Minibinder design against the N-terminal domain of RsbRD

A tryptophan sits on one of the helices that form this site on the N-terminal domain of the bacterial RsbT co-antagonist protein RsbRD. Around it, a largely hydrophobic helical surface is bordered by a short loop and some charged side chains. All structures and binding effects described here came from computation, and none from experiment.

Target sequence: MDSELKRAHPGHEASVLTRLVNLIEGDAGDLTKSWLAQVRHDASLPNYQRLDNSELYNRAYRVYSHLGKWISRETTKEEIARDYIALGAQRRKEGFALSEVIQALFLIRRTLWRKIMDEGLLDTTYDLYQAIELNDRVTLFFDRAVFFTAVGYERGA

Starting binder sequence: MSFSDLLRRLRRLVRDFDGDDKRDFVRSFDRAARDYRRSSGGSFSDSDYRRAAQFVFFLLTELFR

The binder was 65 residues long, so residues numbered above 100 always belong to the target. At the start, binder helix 2 lay against target T125, L128, Y129 and I132, while helix 3 faced W113, I116, M117 and the loop from L122 to T124. Each trial was made on the current lead, the best design up to that point, and compared with it.

Trial 1. Predicted binding after V26->N and F57->M was far worse than that of the starting design. V26, on helix 2, had rested on T125 and Y129, and F57, on helix 3, had nestled among W113, I116, M117, L122 and A131. The variant could not be placed reliably on the target. A polar amide and a flexible chain may both have been poor replacements in these nonpolar settings, but their effects could not be separated.

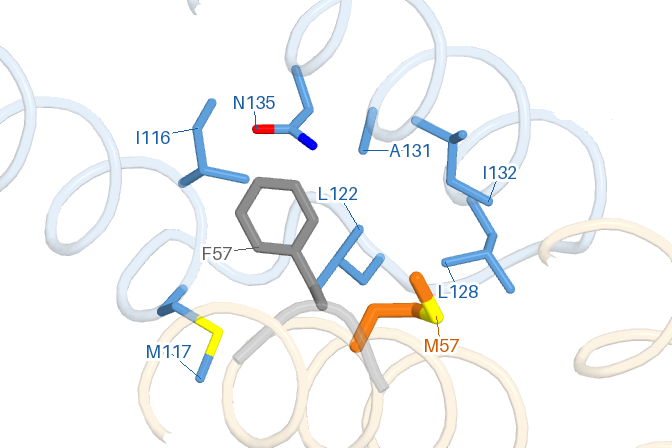
F57->M near target I116, M117, L122 and A131, with the variant laid onto the earlier pose, the old side chain in gray, the new one in orange and target residues in blue. Here and below, any dashes link polar atoms that lie close in one sampled model; only those that persist from model to model count as bonds in the text.

Trial 2. Following Q54->L, modelled binding was sharply reduced. Q54, on helix 3, had leaned on M117 and formed a hydrogen bond with its backbone. Leucine cannot make that bond and has a different shape, and no dependable binding pose emerged.

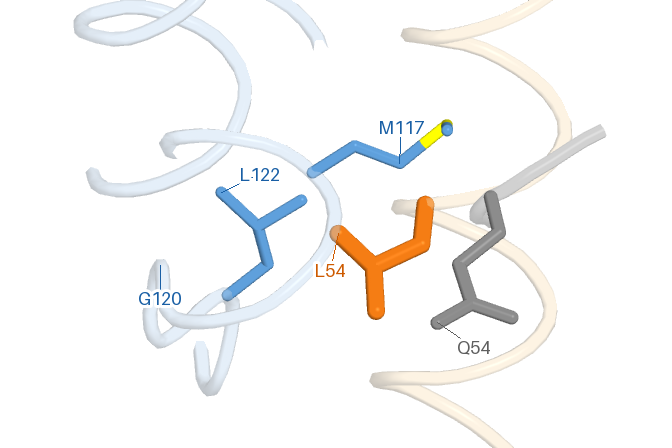
Q54->L beside target M117, G120 and L122.

Trial 3. The Q54->V mutation left predicted affinity about where it was, and was not kept. Valine gave up the hydrogen bond but touched both M117 and L122. The bond was therefore apparently dispensable, and the trouble with leucine may have been its bulkier nonpolar shape.

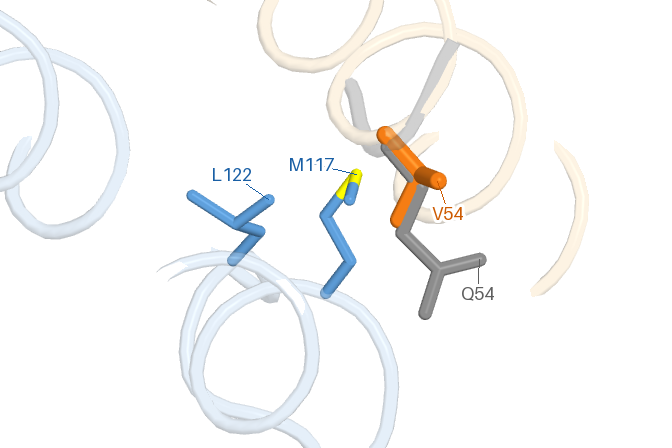
Q54->V beside target M117 and L122.

Trial 4. In a word, the prediction for T61->V was worse. Both side chains lay against W113 from helix 3, and they are nearly the same size, with a methyl replacing the hydroxyl. The contacts did not explain the decline.

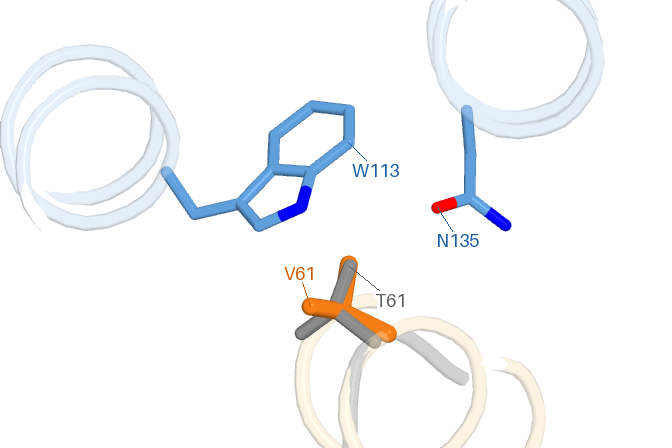
T61->V near target W113 and N135.

Trial 5. Computed affinity after R27->Y decreased relative to the current lead. R27, on helix 2, had formed a salt bridge with target D2, near the target's N-terminus. Tyrosine has no positive charge to offer an aspartate, which may be why the variant's placement became uncertain.

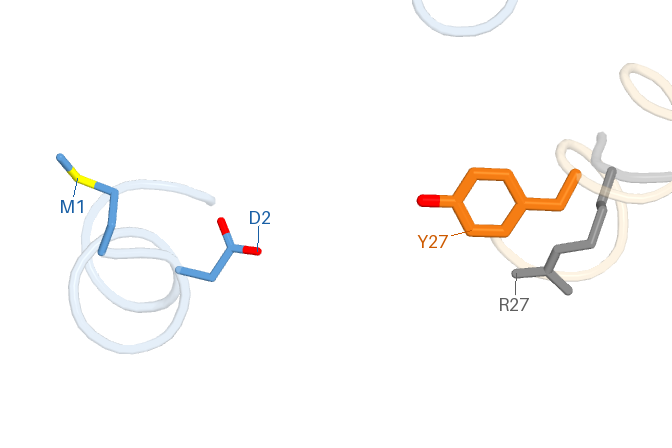
R27->Y near target M1 and D2.

Trial 6. Predicted binding after A53->L was better than that of the current lead, and the mutation was carried forward. The alanine on helix 3 had only grazed L122 and L128, whereas leucine reached L122, D123, T124, T125 and L128. It probably filled spare room beside the target loop. Binder F29 also gained contact with T125, R50 with D123 and V56 with L128, while Y49 withdrew from D123 and T124 and K22 stopped packing against D136.

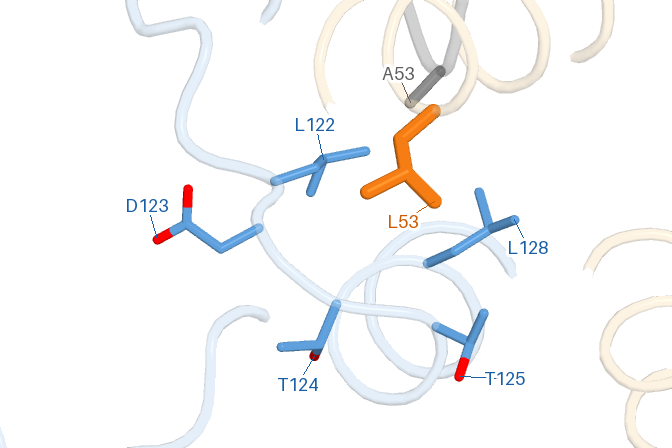
A53->L against target L122, D123, T124, T125 and L128.

Trial 7. Following F29->L, expected binding fell steeply. The ring of F29, on helix 2, had covered T125 and L128, and without it the model found no convincing pose. Leucine is also hydrophobic, so the size or flat shape of the ring seems to have mattered.

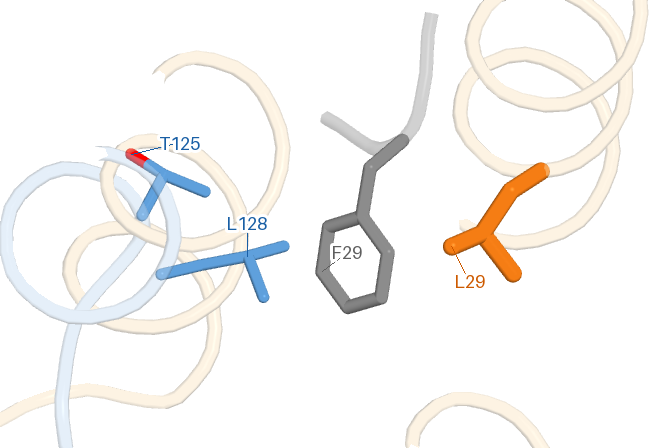
F29->L near target T125 and L128, with the variant laid onto the earlier pose.

Trial 8. The G19->H mutation compromised predicted affinity. G19, in the loop before helix 2, had scarcely reached D136, and histidine added a hydrogen bond to it. That contact did not account for the loss. The loop may have relied on backbone angles that glycine adopts more easily.

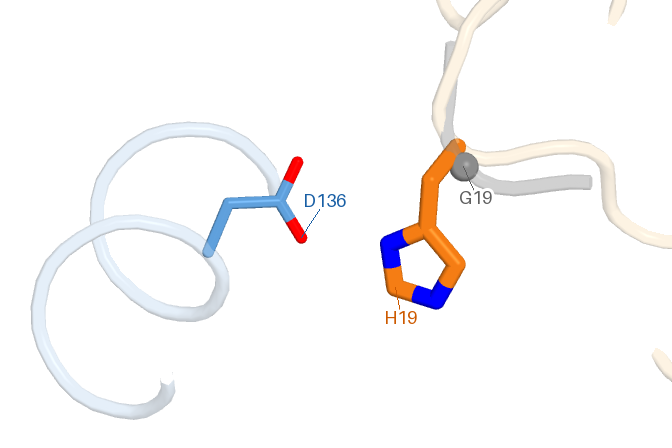
G19->H beside target D136.

Trial 9. In short, K22->I was predicted to be far worse. K22, near the start of helix 2, had laid its chain along Y129, I132 and E133 and formed salt bridges with E133 and D136. Isoleucine left no trustworthy pose, perhaps because it removed the charge pairing and supplied nothing useful in return.

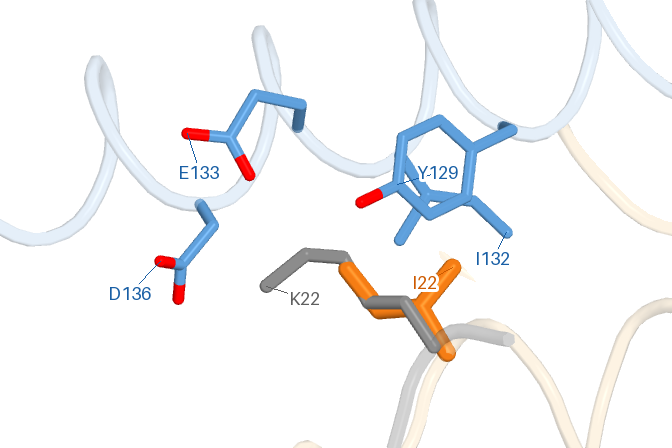
K22->I near target Y129, I132, E133 and D136.

Trial 10. Modelled affinity after F57->Q decreased greatly from that of the current lead. The phenylalanine had occupied the hydrophobic pocket of W113, I116, M117, L122 and A131, and the glutamine variant had no well-defined position on the target. Burying an amide there was probably costly. This showed that changing F57 alone could undo the predicted complex, though it did not settle the role of methionine in trial 1.

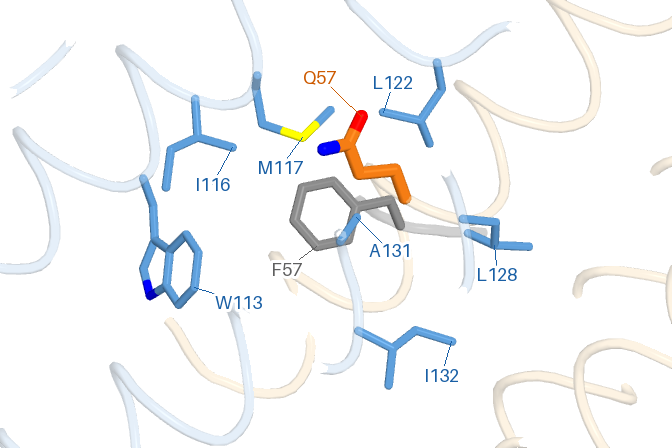
F57->Q among target W113, I116, M117, L122 and A131.

Trial 11. Binding after K22->P was predicted to be better than that of the current lead, and this variant took its place. Proline lost the salt bridges to E133 and D136 and touched only Y129. Elsewhere, binder E62 gained a hydrogen bond to the backbone of R110, and L63 came against W113 and M117. Proline often suits the first turn of a helix, so it may have steadied helix 2 or adjusted how the binder sat, a benefit that isoleucine would not have offered.

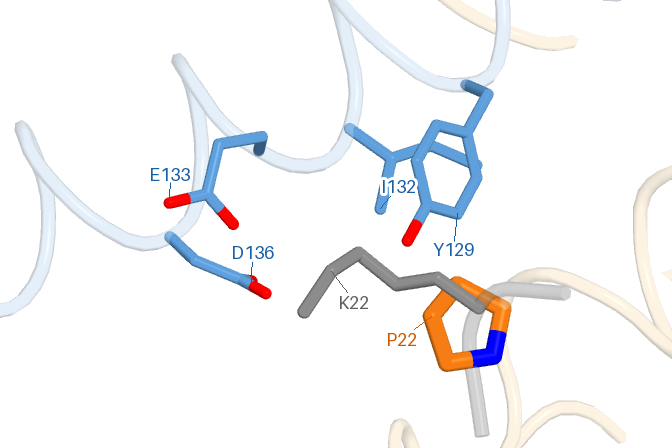
K22->P near target Y129, I132, E133 and D136.

Trial 12. Following L60->E, computed binding was much reduced. L60, on helix 3, had pressed its side chain against I132, while its backbone formed a hydrogen bond with N135. No reliable pose was found with glutamate, whose charge was probably unwelcome beside a hydrophobic residue.

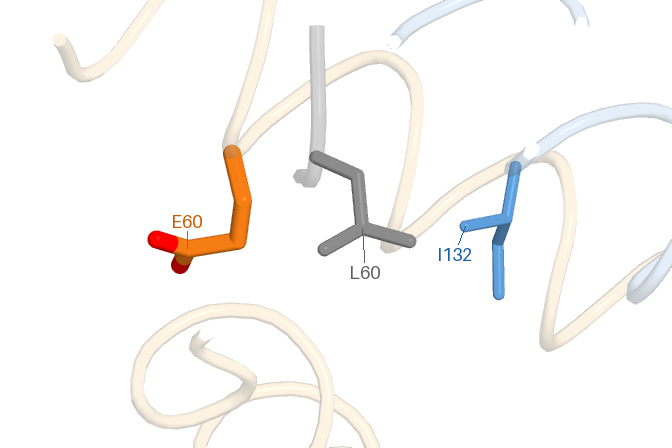
L60->E near target I132, with the variant laid onto the earlier pose.

Trial 13. Together, V56->T and L60->V compromised predicted affinity. On helix 3, T56 kept the contact that valine had made with L128, but the shorter V60 only brushed I132 and N135. Binder E62 also lost its packing and salt bridge with R109 and its hydrogen bond to the R110 backbone. Looser packing was a plausible cause, but this trial could not assign it to either mutation.

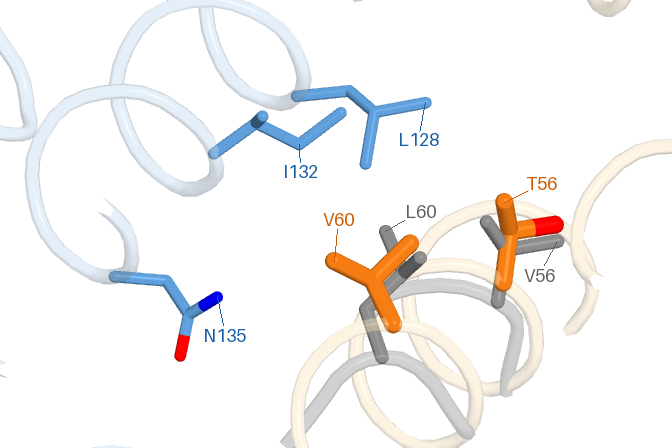
V56->T and L60->V near target L128, I132 and N135.

Trial 14. The computed verdict on R65->N was far worse. R65, the binder's last residue, had held no lasting contact, whereas asparagine lay against W113 and formed hydrogen bonds with W113, N135 and T139. However, F57 exchanged W113 for I116, the L60 backbone lost its bond to N135, and E62 no longer packed against R109. The new bonds may have come at the price of a poorer fit for helix 3.

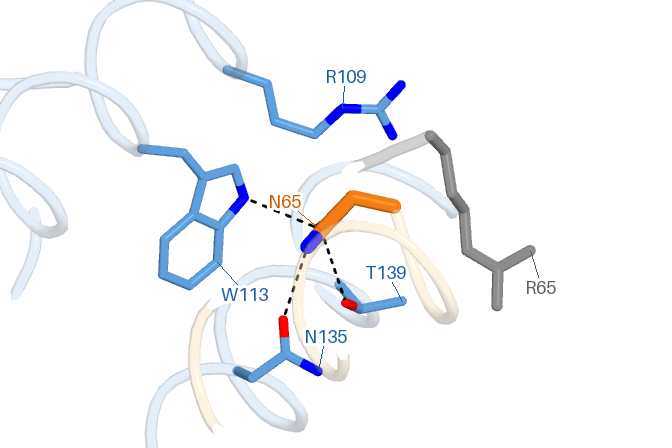
R65->N near target R109, W113, N135 and T139, with the old binder laid onto the new pose.

Trial 15. Expected affinity after P22->A dropped far below that of the current lead. Proline had rested on Y129, and with alanine the binder's placement was in doubt. A small side chain was evidently not enough, which supported the idea that proline's ring or backbone constraint had made up for the missing lysine.

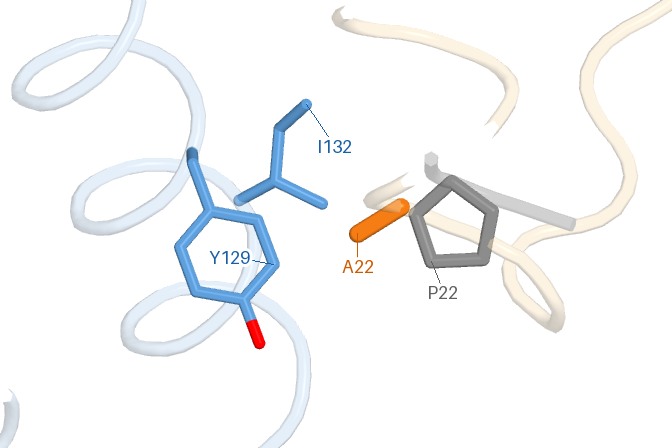
P22->A near target Y129 and I132.

Trial 16. Predicted binding after L60->V alone was far worse than that of the current lead. Valine again fell short of proper contact with I132 and N135. F57 gained I116, but both it and T61 lost W113, and E62 stopped packing against R109. Shortening this side chain seemed to unsettle helix 3. The decline had been smaller with V56->T present, for reasons that were unclear.

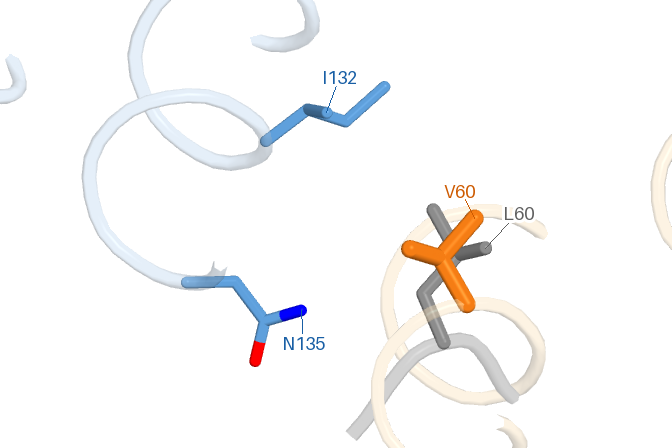
L60->V near target I132 and N135.

Trial 17. Following L60->V and R65->N together, modelled binding was enhanced, and both were carried forward. V60 still made only glancing contact with I132 and N135, while N65 lay against R109 and W113 and formed hydrogen bonds with W113 and N135. E62 lost its contacts with R109 and R110, but F57 gained I116 without giving up W113, unlike in either single mutant. Since each mutation alone had been predicted to be far worse, the gain belonged to the pair. The smaller valine may have let N65 settle near N135 without displacing helix 3.

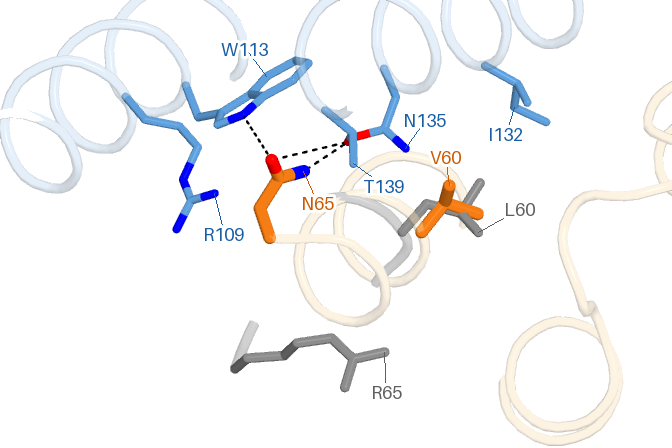
L60->V and R65->N near target R109, W113, I132, N135 and T139, with the old binder laid onto the new pose.

Trial 18. The T61->V mutation boosted predicted affinity and joined the current lead. Threonine and valine both lay against W113 and M117, and binder L53 lost its contact with T125. In trial 4, where the same mutation had fared worse, this position had reached only W113. With M117 now alongside as well, the setting may have been nonpolar enough to favor a methyl over a hydroxyl.

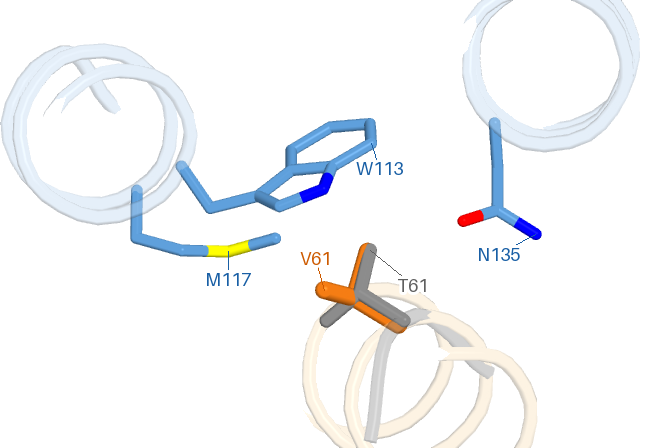
T61->V near target W113, M117 and N135.

Trial 19. In a word, the prediction for R23->K was neutral, and arginine was retained. Both side chains lay against Y129 from helix 2, suggesting that either long, positively charged chain could serve there.

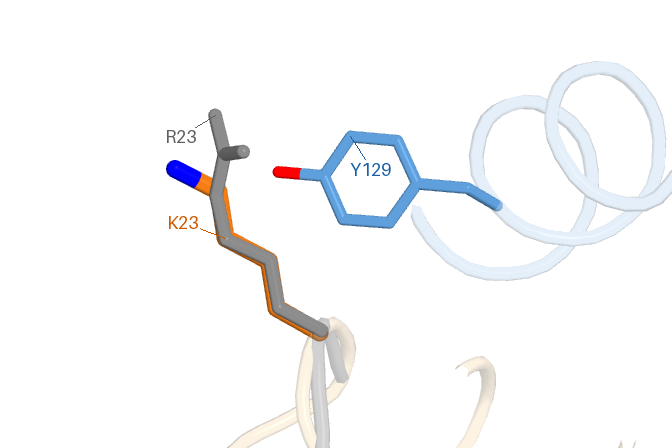
R23->K beside target Y129.

The best design overall was the lead from trial 18, carrying K22->P, A53->L, L60->V, T61->V and R65->N. It was predicted to bind far better than the starting design, and its interface was modelled with confidence.

Final binder sequence: MSFSDLLRRLRRLVRDFDGDDPRDFVRSFDRAARDYRRSSGGSFSDSDYRRALQFVFFLVVELFN

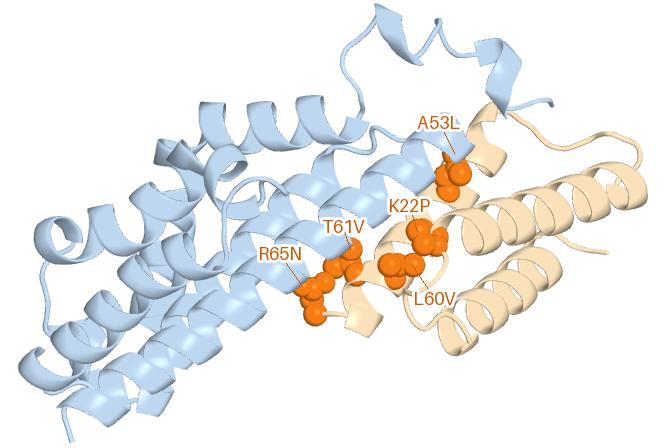
The whole final complex, with the target in pale blue, the binder in pale orange and side chains that differ from the start as orange spheres.

For this target, the predictions favored a hydrophobic center built on binder helix 3, with phenylalanine at 57 in the pocket of W113, I116, M117, L122 and A131, and leucine at 53 between the target loop and L128. On helix 2, they favored keeping the ring of F29 over T125 and L128 and the positive charge of R27. V26 and F25 also contributed nonpolar contacts, though neither was tested alone. Position 22 did best with proline, position 23 accepted arginine or lysine, and position 54 accepted glutamine or valine. Near W113 and N135, valine at 60 and asparagine at 65 were favored only as a pair, and valine at 61 only in the later design that carried both.

The predictions argued against glutamine at 57, glutamate at 60, leucine at 29 or 54, isoleucine or alanine at 22, tyrosine at 27 and histidine at 19. Extra hydrogen bonds at the rim did not by themselves improve predicted binding, and were best judged alongside the fit of the hydrophobic center.